# Antibody Fv variants against the exodeoxyribonuclease 7 small subunit

The target was the exodeoxyribonuclease 7 small subunit from Leuconostoc.

Target sequence: MSETKTFEDKLQQLEGIVSELEKGDRPLETALADFQTGVGLVKELQGTLKHAEETLAKVMSDDDKLTDLELTND

Starting heavy (HC) and light (LC) variable domains, each numbered sequentially: VH: EVQLVQSGAEVKKPGESLKISCKGSGYSFTLYPIGWVRQMPGKGLEWMGYILSVIGDIRYSEKFKVQVTISADKSISTAYLQWSSLKASDTAMYYCARGNFGSGDLPTFDVWGQGTLVTVSS VL: DIVMTQTPLSLSVTPGQPASISCRSSQSLEDSDGYNYLHWYLQKPGQSPQLLIYEVSNRASGVPDRFSGSGSGTDFTLKISRVEAEDVGVYYCMQTIQLPLTFGQGTKVEIK

A model of the two together, with the target as the first chain:
């Protein structure tokens, strides 16, 4: 629940950055800062997706069922 | 299930243009860089550049920066490598590969295409 | 550019025996957080390269545990505890600490 919202929030932020950069109406310094922020968000999102891919692969190799995992916060 | 499928082998003459493709499937294509790696006949691997298509971040090895253009079409999950004027010295195998940043800011390549052999001869 | 130097360039191994490949970089591959950005690839005859080890010692998915990596800074080692026929090919180290990304020249491993 919480982790899903964080992923979606970051994806929405990235989409907003891309939309603003495509407009091309921002000062260069602001555009460069947003570009760097966007690259950072991609790294974070990719990390989450890669972790999910690895978890799914491990579960599939250990048995045929996917088990819904409760998010353990800490 | 994550796959990169490259366009077929090419036989070209010097001076001709060429655009080869790399189509990704089974993953969120735009969130992973696609890198291009050259392997000349009997030689090792050379990184040419990569594209992170979601934000249009394109990085080149300086050696290849003026020789090739890297691009992508996000709508069809495809990356491209292209030459405006081929030389005989461009004869090589060209691989695309999916990038993973891991702990750092620059990608390793965890899934590779099958390669596209480009032969440039008179 | 960071130069990656592998030794030996060629290695002939009796099946079941260990093998060791060295990779040295012209600059440290360690960042401020202590991570080392050195990776290993295998290219089997007629195939695309495949990732074996990332960040020095982490095996990629599906890579047998007979493959292990170690090292830090500028000196890194790939070890194969018991070489099998399917392990033949060319092994490359690669750094991702800075652009351009650079590979070692490769080490050809053969069975004798």

All structures and outcomes described here were computed, and none was measured by experiment.

## The CDR-H3 glycines and the LC framework

Round 1 combined G to L at HC position 99 with G to W at HC position 104, and the variant was predicted to bind worse than the starting design, which remained the reference. Both glycines had made backbone hydrogen bonds, HC G99 to target Q46 and HC G104 to target K43. The variant could not be placed reliably on the target. Bulky side chains may have disturbed the loop's close approach, but their effects were not separated.

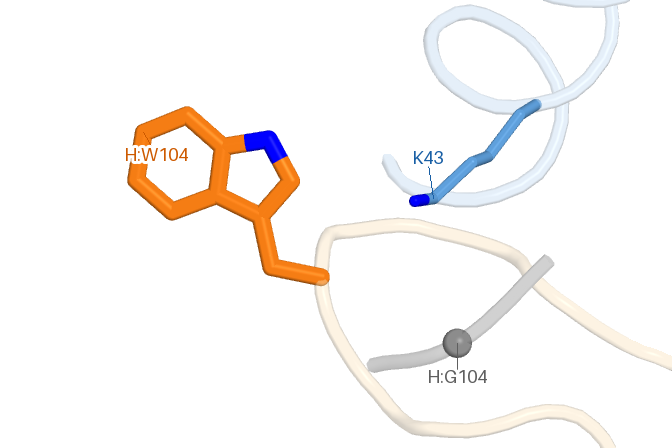
G to W at HC position 104 near target K43, with the variant overlaid on the earlier pose, the old side chain gray, the new one orange and the target blue. In every panel, a dashed line is a polar contact in that particular model; only those that persist from model to model count as bonds in the text.

In round 2, G to Q at HC position 104 seemed to diminish predicted affinity. No dependable structure showed whether the backbone bond to target K43 survived. Since this edit was costly on its own, the position may need glycine's small size or its freedom to adopt unusual backbone angles. The glycine stayed.

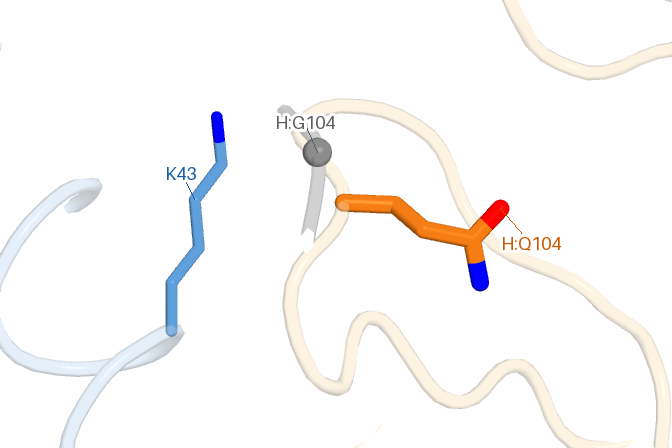
G to Q at HC position 104, beside target K43.

For the round 3 variant, Y to F at LC position 54, modelled binding was essentially unchanged. This framework residue had no consistent contact with the target in either form, so removing its hydroxyl probably took nothing from the interface. The edit was not kept.

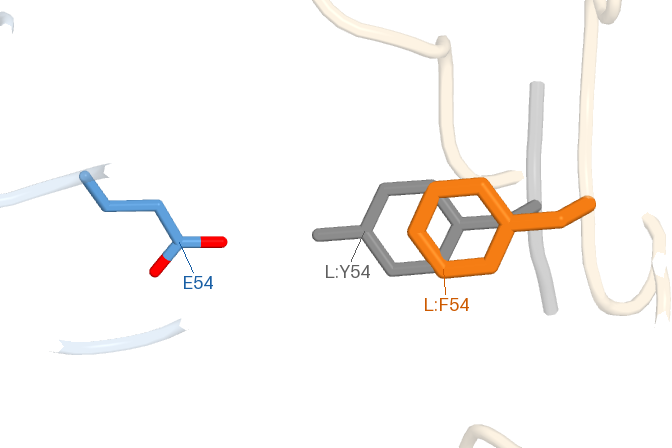
Y to F at LC position 54, with target E54.

## The CDR-H1 flank and the CDR-H3 charges

Round 4, S to M at HC position 28, was predicted to make the binder more potent than the reference. Serine had only grazed target L49, whereas methionine packed against it. A longer, flexible, nonpolar side chain plausibly covered leucine surface that a short polar one could hardly reach. This variant became the reference.

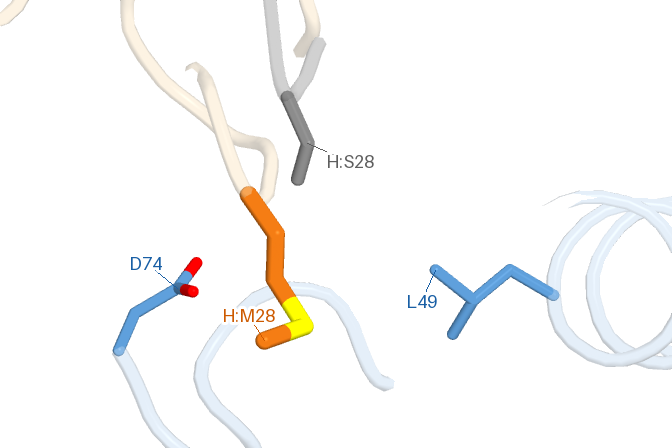
S to M at HC position 28, with target L49 and D74.

Given R to N at HC position 98 in round 5, the binder was expected to bind worse. Arginine had formed a salt bridge with target E53, which the shorter, neutral asparagine could not reproduce. That loss was a likely cause, although the variant's binding geometry was uncertain. Arginine was retained.

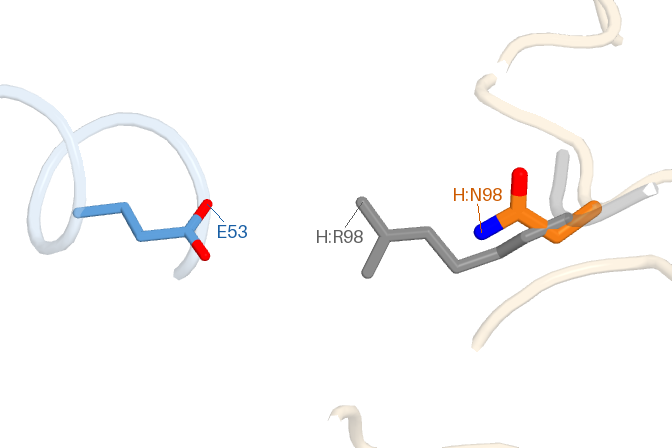
R to N at HC position 98, near target E53.

Round 6 paired M to G at HC position 28 with D to E at HC position 105, and predicted affinity fell sharply. In the reference, HC M28 had rested on target L49 and HC D105 had formed a salt bridge with target K43. Glycine removed the packing side chain, while glutamate kept the charge on a longer arm. With no trustworthy pose, the damage could not be divided between them, and both were dropped.

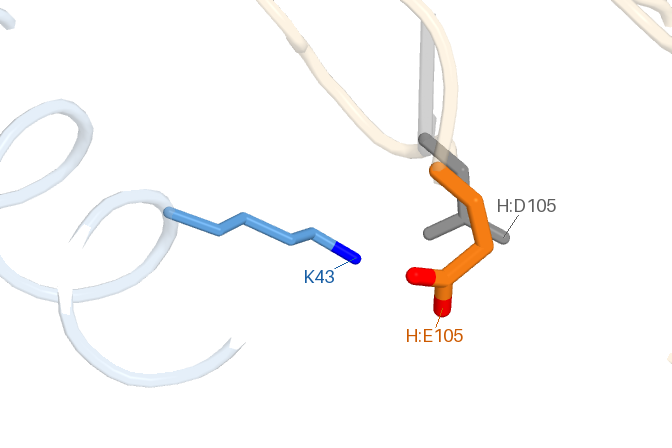
D to E at HC position 105, near target K43.

## The HC loops along target F35 to L49

For I to L at HC position 55, in round 7, computed binding improved. Isoleucine had contacted target L21, F35 and G38, while leucine lay against target G38 and V39. Moving the side-chain branch away from the backbone may have suited the shallow surface at that glycine. The contacts alone did not explain the gain, particularly as HC G99 lost its backbone bond to target Q46. Leucine was carried forward.

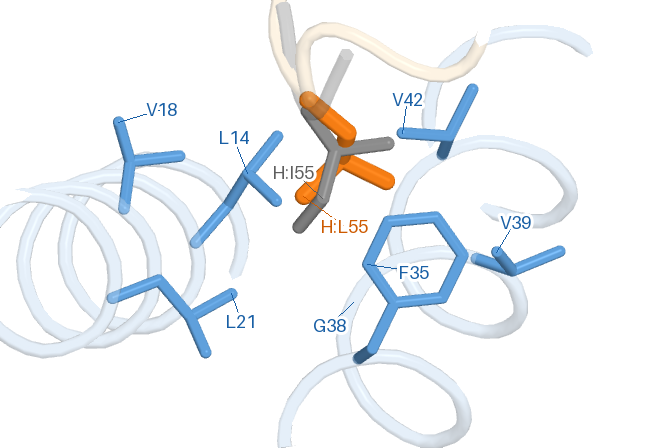
I to L at HC position 55, among target L14, V18, L21, F35, G38, V39 and V42.

Round 8, D to W at HC position 105, rendered the binder less potent in the prediction. Tryptophan gave up the salt bridge to target K43 and instead packed against target V39, G40 and K43, while HC F101 gained contact with target V42. The added packing apparently did not repay the loss of a complementary charge, so aspartate stayed.

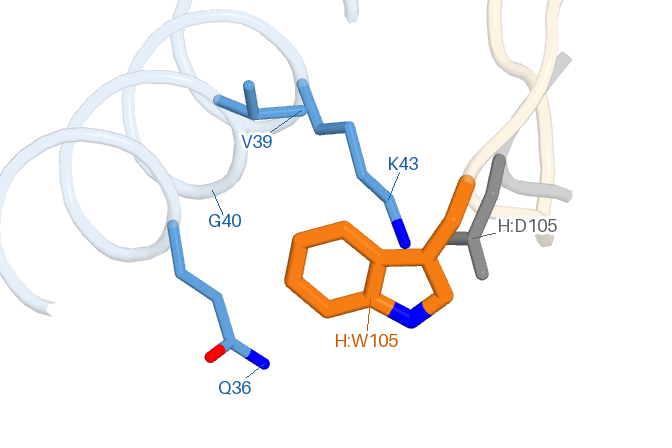
D to W at HC position 105, with target Q36, V39, G40 and K43.

With M to S at HC position 28 in round 9, the binder was predicted to bind worse. Methionine in this reference reached both target F7 and L49, and serine merely brushed the latter. Elsewhere, HC D110 gained a salt bridge to target K50, which also came near the like charge of HC R98. The reversal agreed with round 4 in favoring nonpolar reach at this position, and methionine was kept.

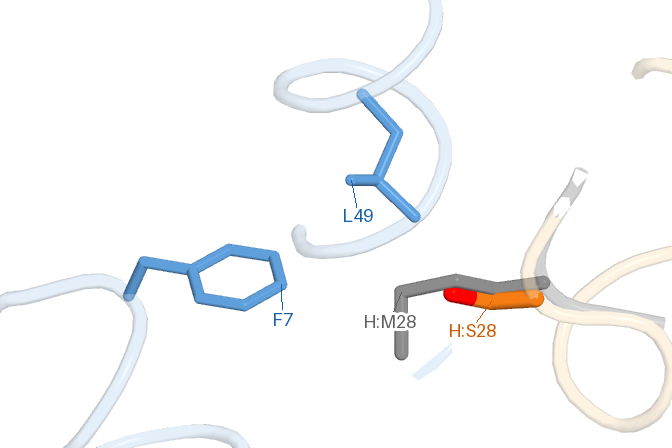
M to S at HC position 28, beside target F7 and L49.

In round 10, L to H at HC position 31 seemed to diminish modelled affinity greatly. Leucine had nestled against target L45 while its backbone hydrogen-bonded to target Q46. The variant had no reliable placement, but a polar, rigid imidazole was probably a poor match for this leucine-rich surface. The reference stood.

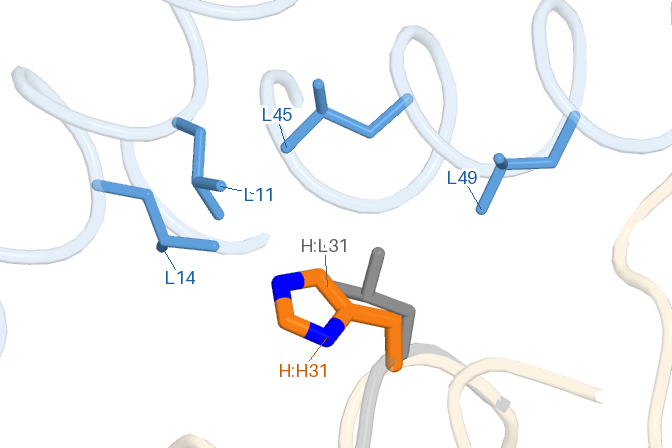
L to H at HC position 31, overlaid on the earlier pose with target L11, L14, L45 and L49.

## The surfaces around target L14, V42 and K50

For the round 11 variant, V to F at HC position 54 plus N to W at HC position 100, predicted binding stayed about the same. Valine had touched only target L14, and phenylalanine added target L11, E15 and V18. Tryptophan packed against target Q46 and K50, which asparagine had only skimmed. HC L55 also reached target V42, and target K50 gained both the HC D110 salt bridge and proximity to HC R98. The broader contact brought no net benefit, though opposing effects could have cancelled. Neither edit was kept.

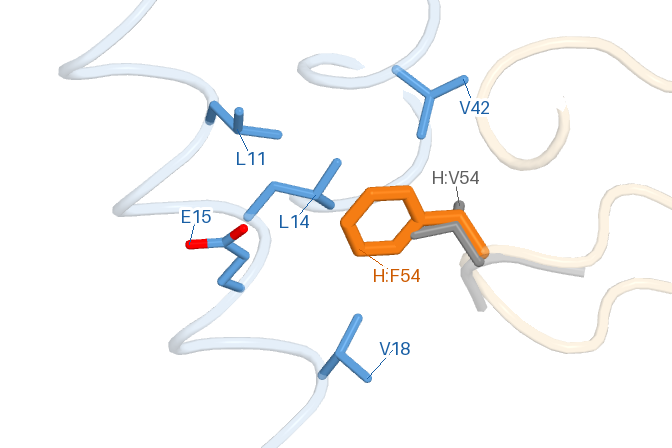
V to F at HC position 54, with target L11, L14, E15, V18 and V42.

Round 12 joined L to N at HC position 31 with D to P at HC position 105, leaving a binder predicted to be far less potent. The pair removed the leucine that met target L45 and the charge that paired with target K43, and proline may also have constrained CDR-H3. No credible pose emerged. Both positions had already been sensitive to single edits, so either could have contributed, and both were left as they were.

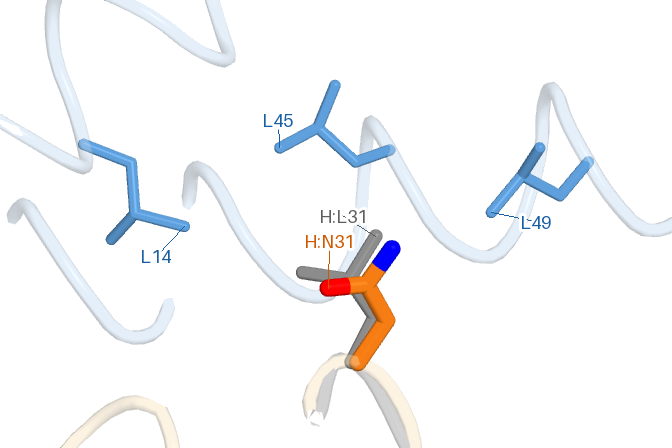
L to N at HC position 31, overlaid on the earlier pose with target L14, L45 and L49.

Given V to I at HC position 54 in round 13, the binder was expected to bind much as before. Both residues leaned on target L14, and the extra carbon found no new partner. Together with round 11, this suggested a position that tolerated larger hydrophobic residues without clearly rewarding them. Valine remained.

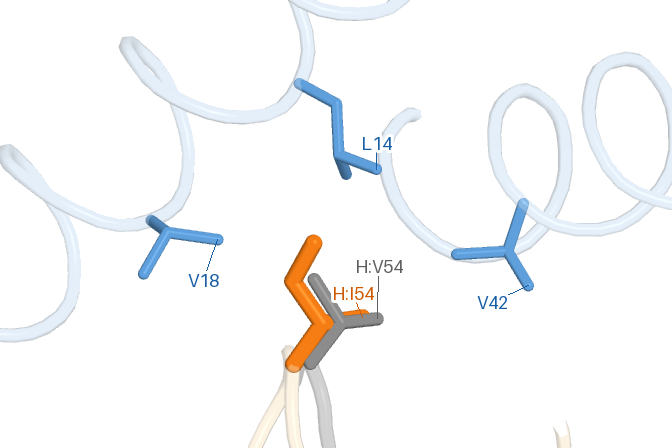
V to I at HC position 54, near target L14, V18 and V42.

In round 14, N to V at HC position 100 appeared to enhance predicted affinity. Asparagine had made only glancing contact with target Q46 and K50, while valine packed against that lysine, plausibly along its hydrocarbon stem. HC D110 gained its salt bridge to target K50, with the like-charged HC R98 nearby. That arrangement had also appeared in rounds 9 and 11 without a gain, making valine's compact fit the likelier explanation. The variant became the reference.

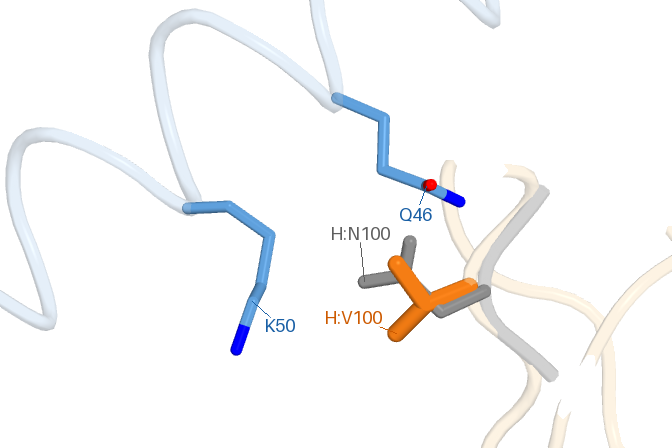
N to V at HC position 100, beside target Q46 and K50.

For round 15, L to D at HC position 52 together with F to G at HC position 101, computed binding deteriorated severely. HC L52 had covered target V42, and HC F101 had lain against target K43 with a backbone bond to target Q46. Placing a charge against valine and removing an aromatic ring were both plausible costs, but the pose was unresolved and neither edit was tested alone. Both were discarded.

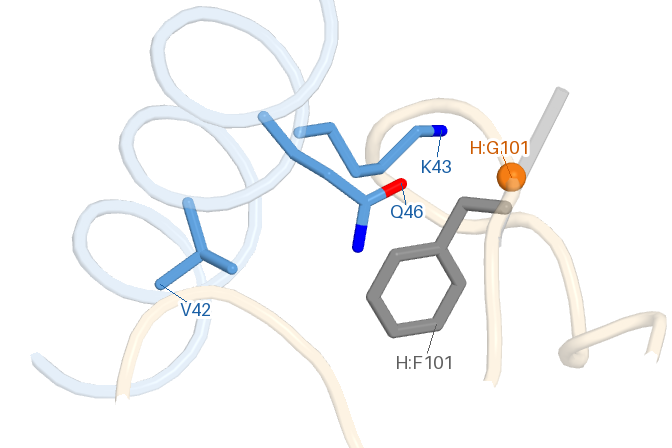
F to G at HC position 101, overlaid on the earlier pose with target V42, K43 and Q46.

## CDR-H1 around target L49

Round 16 combined M to Y at HC position 28 with Y to F at HC position 32, and was predicted to make the binder more potent. Methionine had contacted only target L49 in this reference, whereas HC Y28 spanned target F7 and L49. HC F32 preserved the packing against target Q46, L49 and K50 but gave up tyrosine's hydrogen bond to target E53. The gain could have come from wider aromatic coverage, from no longer having to strip water off a hydroxyl at HC position 32, or from both. The pair was carried forward.

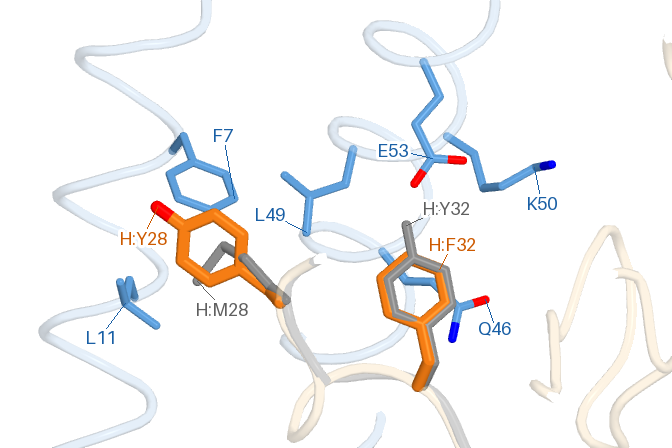
M to Y at HC position 28 and Y to F at HC position 32, with target F7, L11, Q46, L49, K50 and E53.

With F to S at HC position 32 in round 17, the binder was predicted to bind far worse. Serine hydrogen-bonded to target Q46 but lost the ring's packing against target Q46, L49 and K50. HC G99 regained a backbone bond to target Q46 as HC L31 lost its own. These polar contacts apparently could not replace the aromatic surface, and phenylalanine stayed.

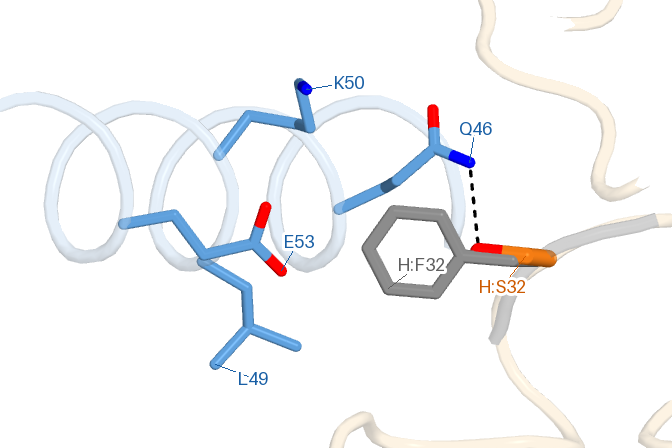
F to S at HC position 32, with target Q46, L49, K50 and E53.

## The whole interface

The best design was the round 16 variant, which had a confidently modelled interface and was predicted to bind far better than the start. It carried four HC edits: S to Y at position 28, Y to F at position 32, I to L at position 55 and N to V at position 100.

Final sequences: VH: EVQLVQSGAEVKKPGESLKISCKGSGYYFTLFPIGWVRQMPGKGLEWMGYILSVLGDIRYSEKFKVQVTISADKSISTAYLQWSSLKASDTAMYYCARGVFGSGDLPTFDVWGQGTLVTVSS VL: DIVMTQTPLSLSVTPGQPASISCRSSQSLEDSDGYNYLHWYLQKPGQSPQLLIYEVSNRASGVPDRFSGSGSGTDFTLKISRVEAEDVGVYYCMQTIQLPLTFGQGTKVEIK

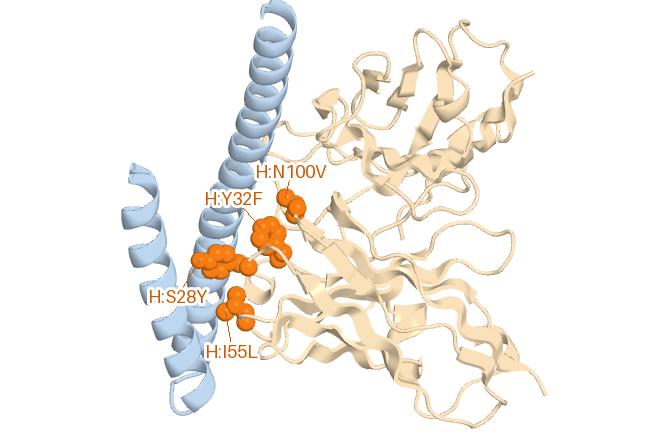
The final complex, with the target pale blue, the binder pale orange and the side chains that differ from the start as orange spheres.

The predictions favored an HC-led interface with nonpolar side chains fitted to the target's helices. In CDR-H1, that meant methionine or tyrosine at position 28 for target F7 and L49, leucine at 31 for target L45, and an aromatic ring at 32 across target Q46, L49 and K50. In CDR-H2, leucines at 52 and 55 covered target G38, V39 and V42, and valine at 54 sufficed for target L14. In CDR-H3, the favored set was valine at 100, phenylalanine at 101 and glycine at 104, with HC R98 and D105 pairing with target E53 and K43 respectively. HC D57 and D110 also made contacts but were never varied.

The predictions argued against polar replacements at HC position 31, small residues at 28 or 32, added bulk at 104, and giving up the charge at 98 or 105. Larger side chains that simply touched more of the target did not reliably improve predicted binding.